Researcher: One glutamate, on a helix of the zinc finger CGNR domain-containing protein, is approached by all three binding loops of a nanobody.

The target is: MHLNPYGEDAVKLAADLANRRPADACELTDRCRAAGLVVEGPATPEDLERTGEVLDAWEKVVDTTDEHERAELVNRMLAAAAAYPRMTNHVGTGWHLHYRDAGQPLGGVLFSLIAVGTALHLAGRGVHRLRRCAVTECTTIFADTSRTGRQRYCSPRCANRDAVRRHRARVA

The starting nanobody is: QLQLVESGGGLVQAGGSMRLSCAASGTDSLFYMGWHRQAPGKQRELVAKIVFGIEIYDDSVKGRFTISRDNTKNTVYLQMNSLKVEDTAVYYCAAKTFPNAGKTYWGQGTQVTVSS

Predicted starting complex, target first:
Amino acid sequence: MHLNPYGEDAVKLAADLANRRPADACELTDRCRAAGLVVEGPATPEDLERTGEVLDAWEKVVDTTDEHERAELVNRMLAAAAAYPRMTNHVGTGWHLHYRDAGQPLGGVLFSLIAVGTALHLAGRGVHRLRRCAVTECTTIFADTSRTGRQRYCSPRCANRDAVRRHRARVA
Amino acid sequence: QLQLVESGGGLVQAGGSMRLSCAASGTDSLFYMGWHRQAPGKQRELVAKIVFGIEIYDDSVKGRFTISRDNTKNTVYLQMNSLKVEDTAVYYCAAKTFPNAGKTYWGQGTQVTVSS
């Protein structure tokens, strides 16, 4: 069983899935595996539907900018996820958190991973480090892993697009 | 077997208020309860839902409608204020539960008619 690090990897997977929702359970399976999640057996239509609902709730966290309200929403997701993180130490891997994944369907694993990973990212890195790109027509969600914690754009391309827009507005 | 019992609905003047209720029986493991509506000739669309304890609203009803849930009764409410003629539709209660997360359970629907 291969483990993803909590926080950043889970939030990046959530952002990837939210930014382009899987069209079917097969795509959900493939994208989770590509992200390094060990997925036993293919996802079911039930996993796809549950993942969609998880992402809808998660996007509310993304779109809530008030620190206290955001934390409350994360706490609601944690409570609903019924997550049971366990400390474990595989030989040569060090102590880390592990979700119980025996017999759980992918939709449940994803819910726990996203809820706990988001909480760890926001609490450990900063409560504001999850947002949408500042370019109005860009709806891309990103986790801010920059040194300063003040990243505003999902990509350098969007940063440049906005800089060009601001220049045009000054000379218009 | 999960069953949804809706109440409320009816005729109301524009600007008025109405409250819908939906009680779920047959399980206590609901992760989703919500309201959808279908106007004549249109597809059924989300109005509001509570998913994992988080309230989510369609933009067309934000600030006018409030969804709430009684955690002890698996009952969801939709308080509809400042009603408009375009809110006229059949309103359906919807619920989702483990282990059938891919299955949406629907109530029979209740008509809400907003007259000008």

How do they meet?

Modeller: Every structure and outcome here is predicted rather than measured. Numbering each chain sequentially, with no antibody scheme, that glutamate is target E53. Binder F31 and Y32 in CDR1 and V51 in CDR2 rest against it, while K49 in CDR2 and K96 in CDR3 pair with its charge. Nearby, binder F52 and I54 in CDR2 cover a largely hydrophobic patch.

Researcher: Each round builds on the best design so far. What does I54W/K96H do?

Modeller: It scores far below the start, with no reliable placement. Binder I54 lay against target K60, L73, R76 and M77, and K96 formed salt bridges with target E49 and E53. Tryptophan may be too bulky, and histidine is mostly uncharged.

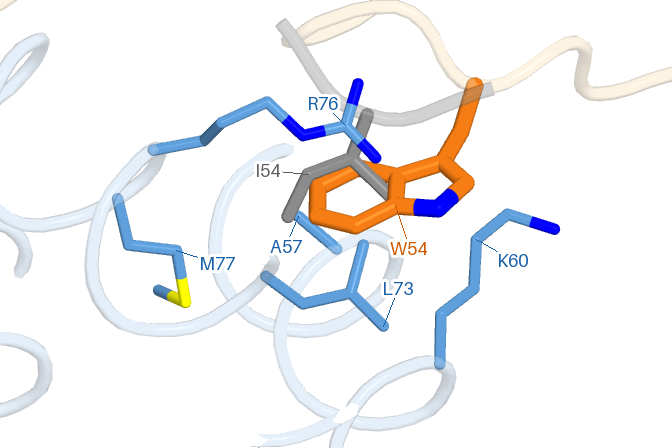
I54W, with the old side chain gray, the new one orange, and target K60, L73, R76 and M77 blue. Each close-up shows one of several predicted models, with close polar atoms joined by dashes; the discussion ignores those that don't recur across predictions.

Researcher: And I56F/K96Y?

Modeller: That is expected to hurt badly. In CDR2, F56 extends from target D56 to A57 and K60, but Y96 trades the salt bridges for contact with target R50. The binder shifts, and its I54 leaves target R76 and M77.

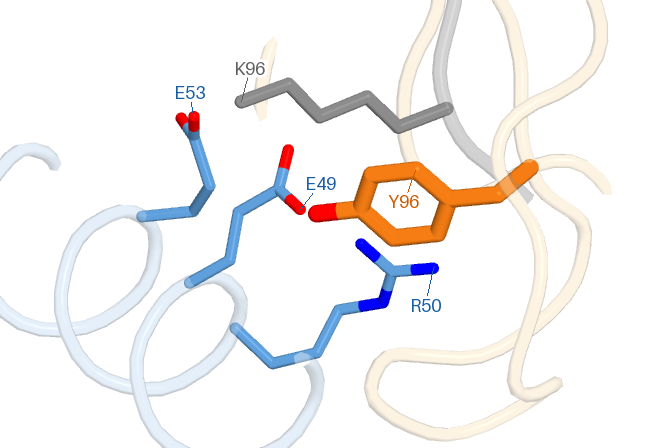
K96Y beside target E49, R50 and E53.

Researcher: What about I54V/I56S?

Modeller: It scores far below the start and has no dependable pose. Both side chains shrink, plausibly giving less cover to target L73, M77 and D56.

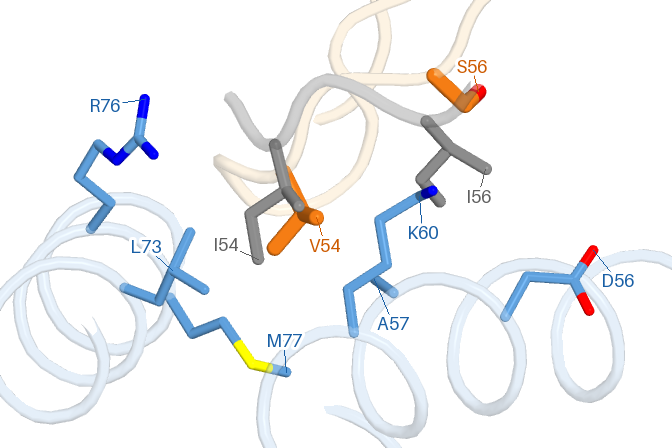
I54V/I56S near target D56, K60, L73 and M77.

Researcher: How does F31M/I54V fare?

Modeller: It too scores far below, and its placement is uncertain. The binder loses a ring that lay on target E53, and position 54 is again shortened. Either substitution could be responsible.

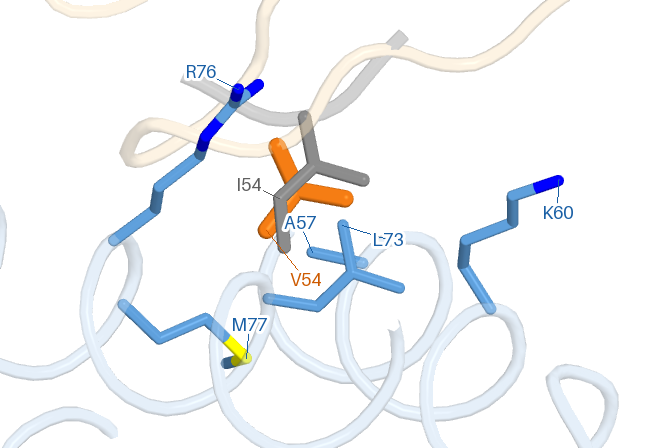
I54V among target K60, L73, R76 and M77.

Researcher: And E55T/I56F?

Modeller: The pair is expected to hurt greatly. Binder F56 again spreads across target D56, A57 and K60, but neutral T55 gives up a salt bridge to target R76 and only grazes K60. Binder Y32 and K49 also lose their hold on target E53. Broader packing apparently cannot repay those losses.

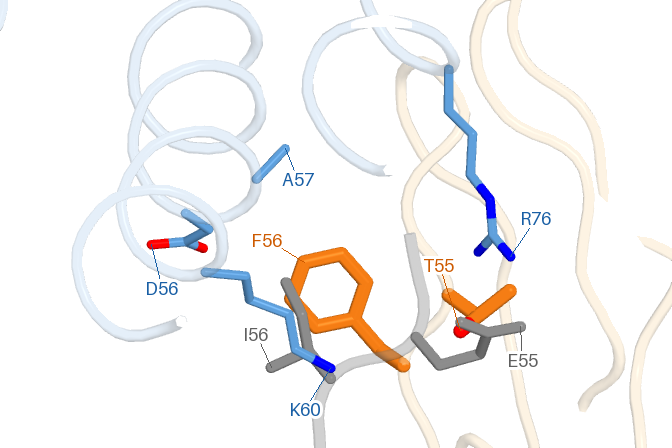
E55T/I56F with target D56, A57, K60 and R76.

Researcher: What comes of V51K/F98N?

Modeller: It scores far below the start, leaving no trustworthy pose. Binder V51 touched target E53, and F98 in CDR3 lay against target R50. Lysine near glutamate sounds attractive, but these spots may need nonpolar surface.

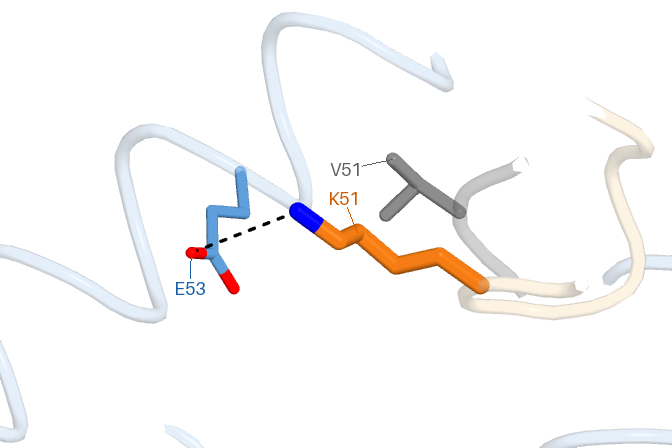
V51K beside target E53.

Researcher: And F52N/I56Y?

Modeller: That also scores far below, with the placement unresolved. Binder F52 nestled against target V54, A80 and F111, which probably suit a small amide poorly. Tyrosine's bulk beside target D56 may contribute.

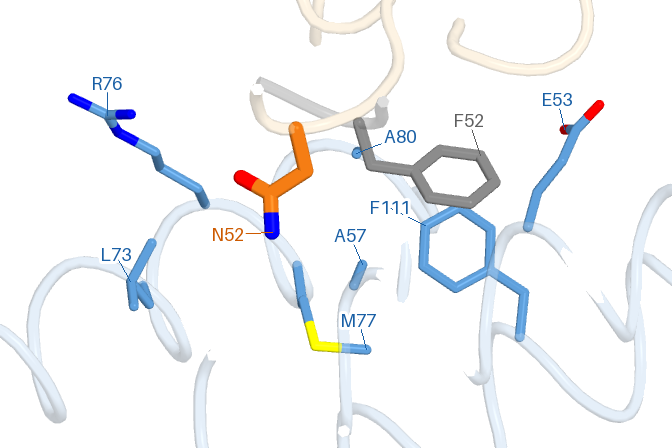
F52N near target M77, A80 and F111.

Researcher: What does I56L/F98M do?

Modeller: It scores above the start and becomes the best design so far. Binder L56 keeps target D56 and adds K60, and M98 still meets target R50, although binder I54 loses target R76. Leucine's different branching may fit better along the lysine's hydrocarbon stem, but neither substitution is tested alone.

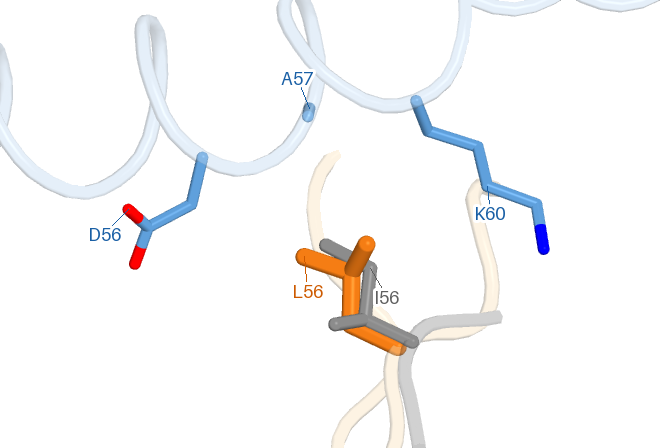
I56L with target D56, A57 and K60.

Researcher: How about K96N/A101R?

Modeller: It is expected to hurt considerably. Binder N96 touches target R50 and hydrogen-bonds to E53, but its salt bridges are gone. Position 101 in CDR3 goes from brushing target E46, E49 and R50 to brushing P105. The pose moves, and binder K49 loses its bridge to target E53.

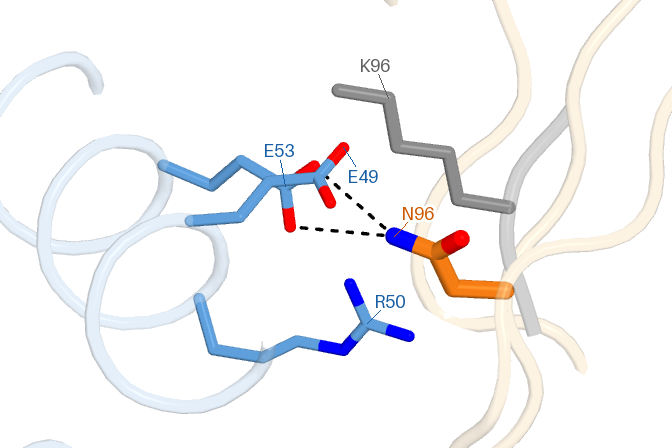
K96N beside target E49, R50 and E53.

Researcher: And F52Y/E55D?

Modeller: This scores above the best design so far, and both substitutions are kept. Binder Y52 retains target V54, A80 and F111 and adds a hydrogen bond to R50. The shorter D55 still pairs with target R76, gaining a salt bridge and a backbone hydrogen bond to K60. Binder I54 regains target R76, while binder G53 loses its backbone bond there. Preserving ring and charge while adding polar partners may explain the gain.

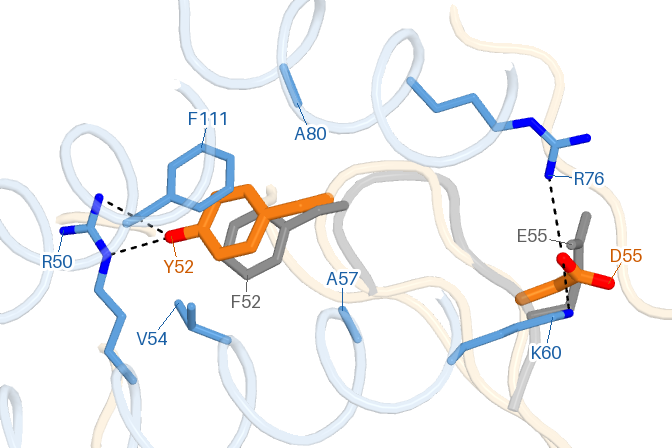
F52Y/E55D with target R50, V54, K60, R76 and F111.

Researcher: What about N100R/A101N?

Modeller: It scores about level, so neither is kept. Binder position 100 loses a faint contact with target E46, position 101 moves from target R50 to P105, and M98 gains a backbone hydrogen bond to target R50. This stretch of CDR3 seems tolerant.

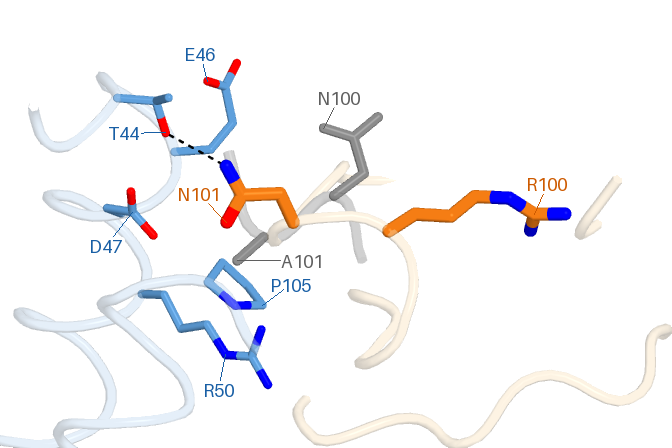
N100R/A101N near target E46, R50 and P105, with the old binder laid onto the new pose.

Researcher: And V51Y/K96R?

Modeller: That scores far below the best design so far, without a credible pose. Tyrosine may crowd the space valine filled against target E53 and A57. Arginine keeps the charge but may not reproduce lysine's geometry between target E49 and E53.

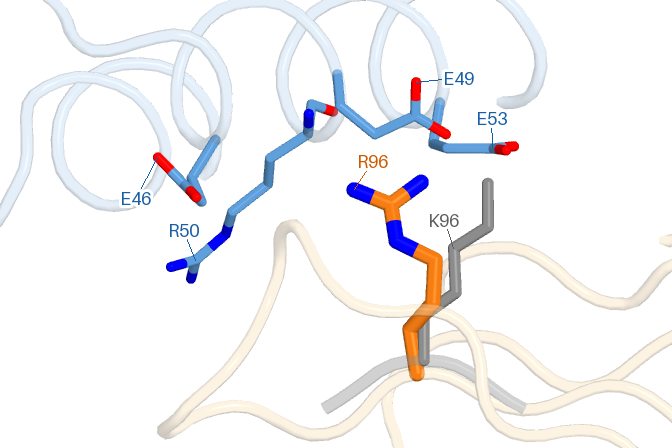
K96R near target E49 and E53, with the variant laid onto the earlier design's pose.

Researcher: How does F31G/Y32H do?

Modeller: It is expected to hurt a great deal. Glycine gives up F31's contacts with target R50 and E53. Binder H32 hydrogen-bonds to E53, but binder K49 loses its bridge there and V51 comes away. The original rings may help seat their neighbours.

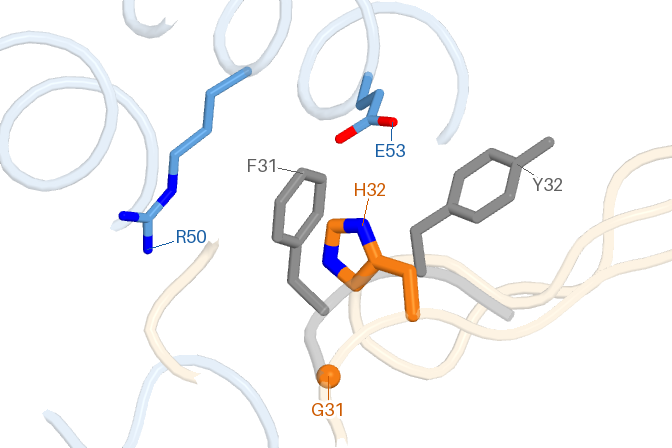
F31G/Y32H beside target R50 and E53.

Researcher: And Y52M/M98Q?

Modeller: It scores far below the best design so far. Binder M52 keeps target V54 and F111, exchanging R50 and A80 for A57 and M77, the latter with a backbone hydrogen bond. Binder Q98 makes a backbone bond to target R50, which methionine only skimmed. The contacts do not readily explain so large a drop, though the missing ring may matter.

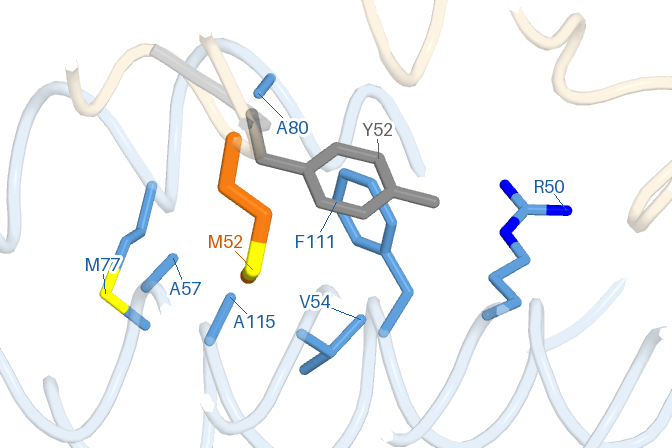
Y52M among target V54, A57, M77 and F111.

Researcher: What does P99R/N100R do?

Modeller: It is expected to help, and both are carried forward. Binder R99 merely grazes target R50, and R100 has no lasting contact. However, binder T97 and M98 gain backbone hydrogen bonds to R50 as A101 leaves it. Removing proline may let CDR3 rearrange, an indirect effect.

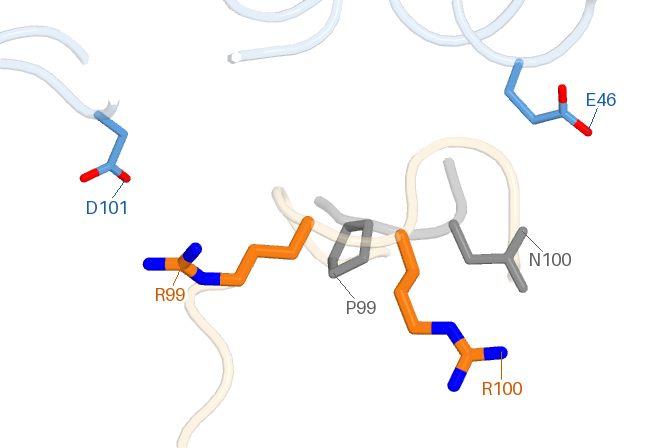
P99R/N100R with target E46 and D101.

Researcher: And Y32W/R99Y?

Modeller: That scores far below the best design so far. Binder W32 hydrogen-bonds to target E53 where tyrosine rested against it, and Y99 just reaches target Q104. Salt bridges break between binder K49 and target D56, and between binder K96 and target E53, perhaps disturbed by the larger ring at 32.

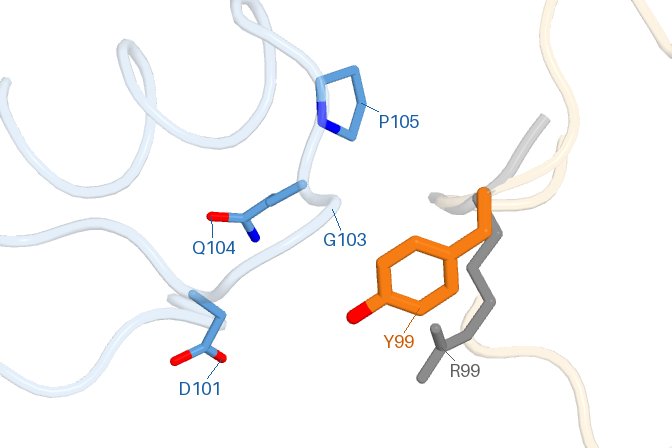
R99Y near target Q104 and P105.

Researcher: Which design is best overall?

Modeller: The one carrying F52Y/E55D/I56L/F98M/P99R/N100R. It scores far above the start, with a confidently predicted interface.

Its sequence is: QLQLVESGGGLVQAGGSMRLSCAASGTDSLFYMGWHRQAPGKQRELVAKIVYGIDLYDDSVKGRFTISRDNTKNTVYLQMNSLKVEDTAVYYCAAKTMRRAGKTYWGQGTQVTVSS

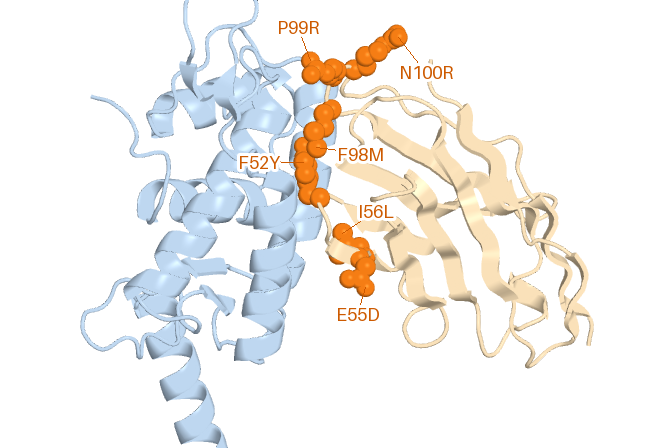
The whole final complex, with the target pale blue, the binder pale orange, and side chains that differ from the start as orange spheres.

Researcher: What does this target want from a binder?

Modeller: The substitutions come in pairs, so individual preferences are inferences. The predictions favor lysines at binder 49 and 96 facing target E49, E53 and D56, with binder F31, Y32 and a compact V51 around E53.

In CDR2, they favor an aromatic ring at 52 against target V54, A80 and F111, and isoleucine at 54 over target L73 and M77. Aspartate suits binder 55, between target K60 and R76, with leucine beside it at 56. CDR3 does best with backbone hydrogen bonds from 97 and 98 to target R50.

They disfavor replacing binder K96, resizing I54, enlarging V51, removing the rings at 31 or 52, and placing an aromatic at 56. A new contact is unlikely to help if it costs the lysines their salt bridges to target E53.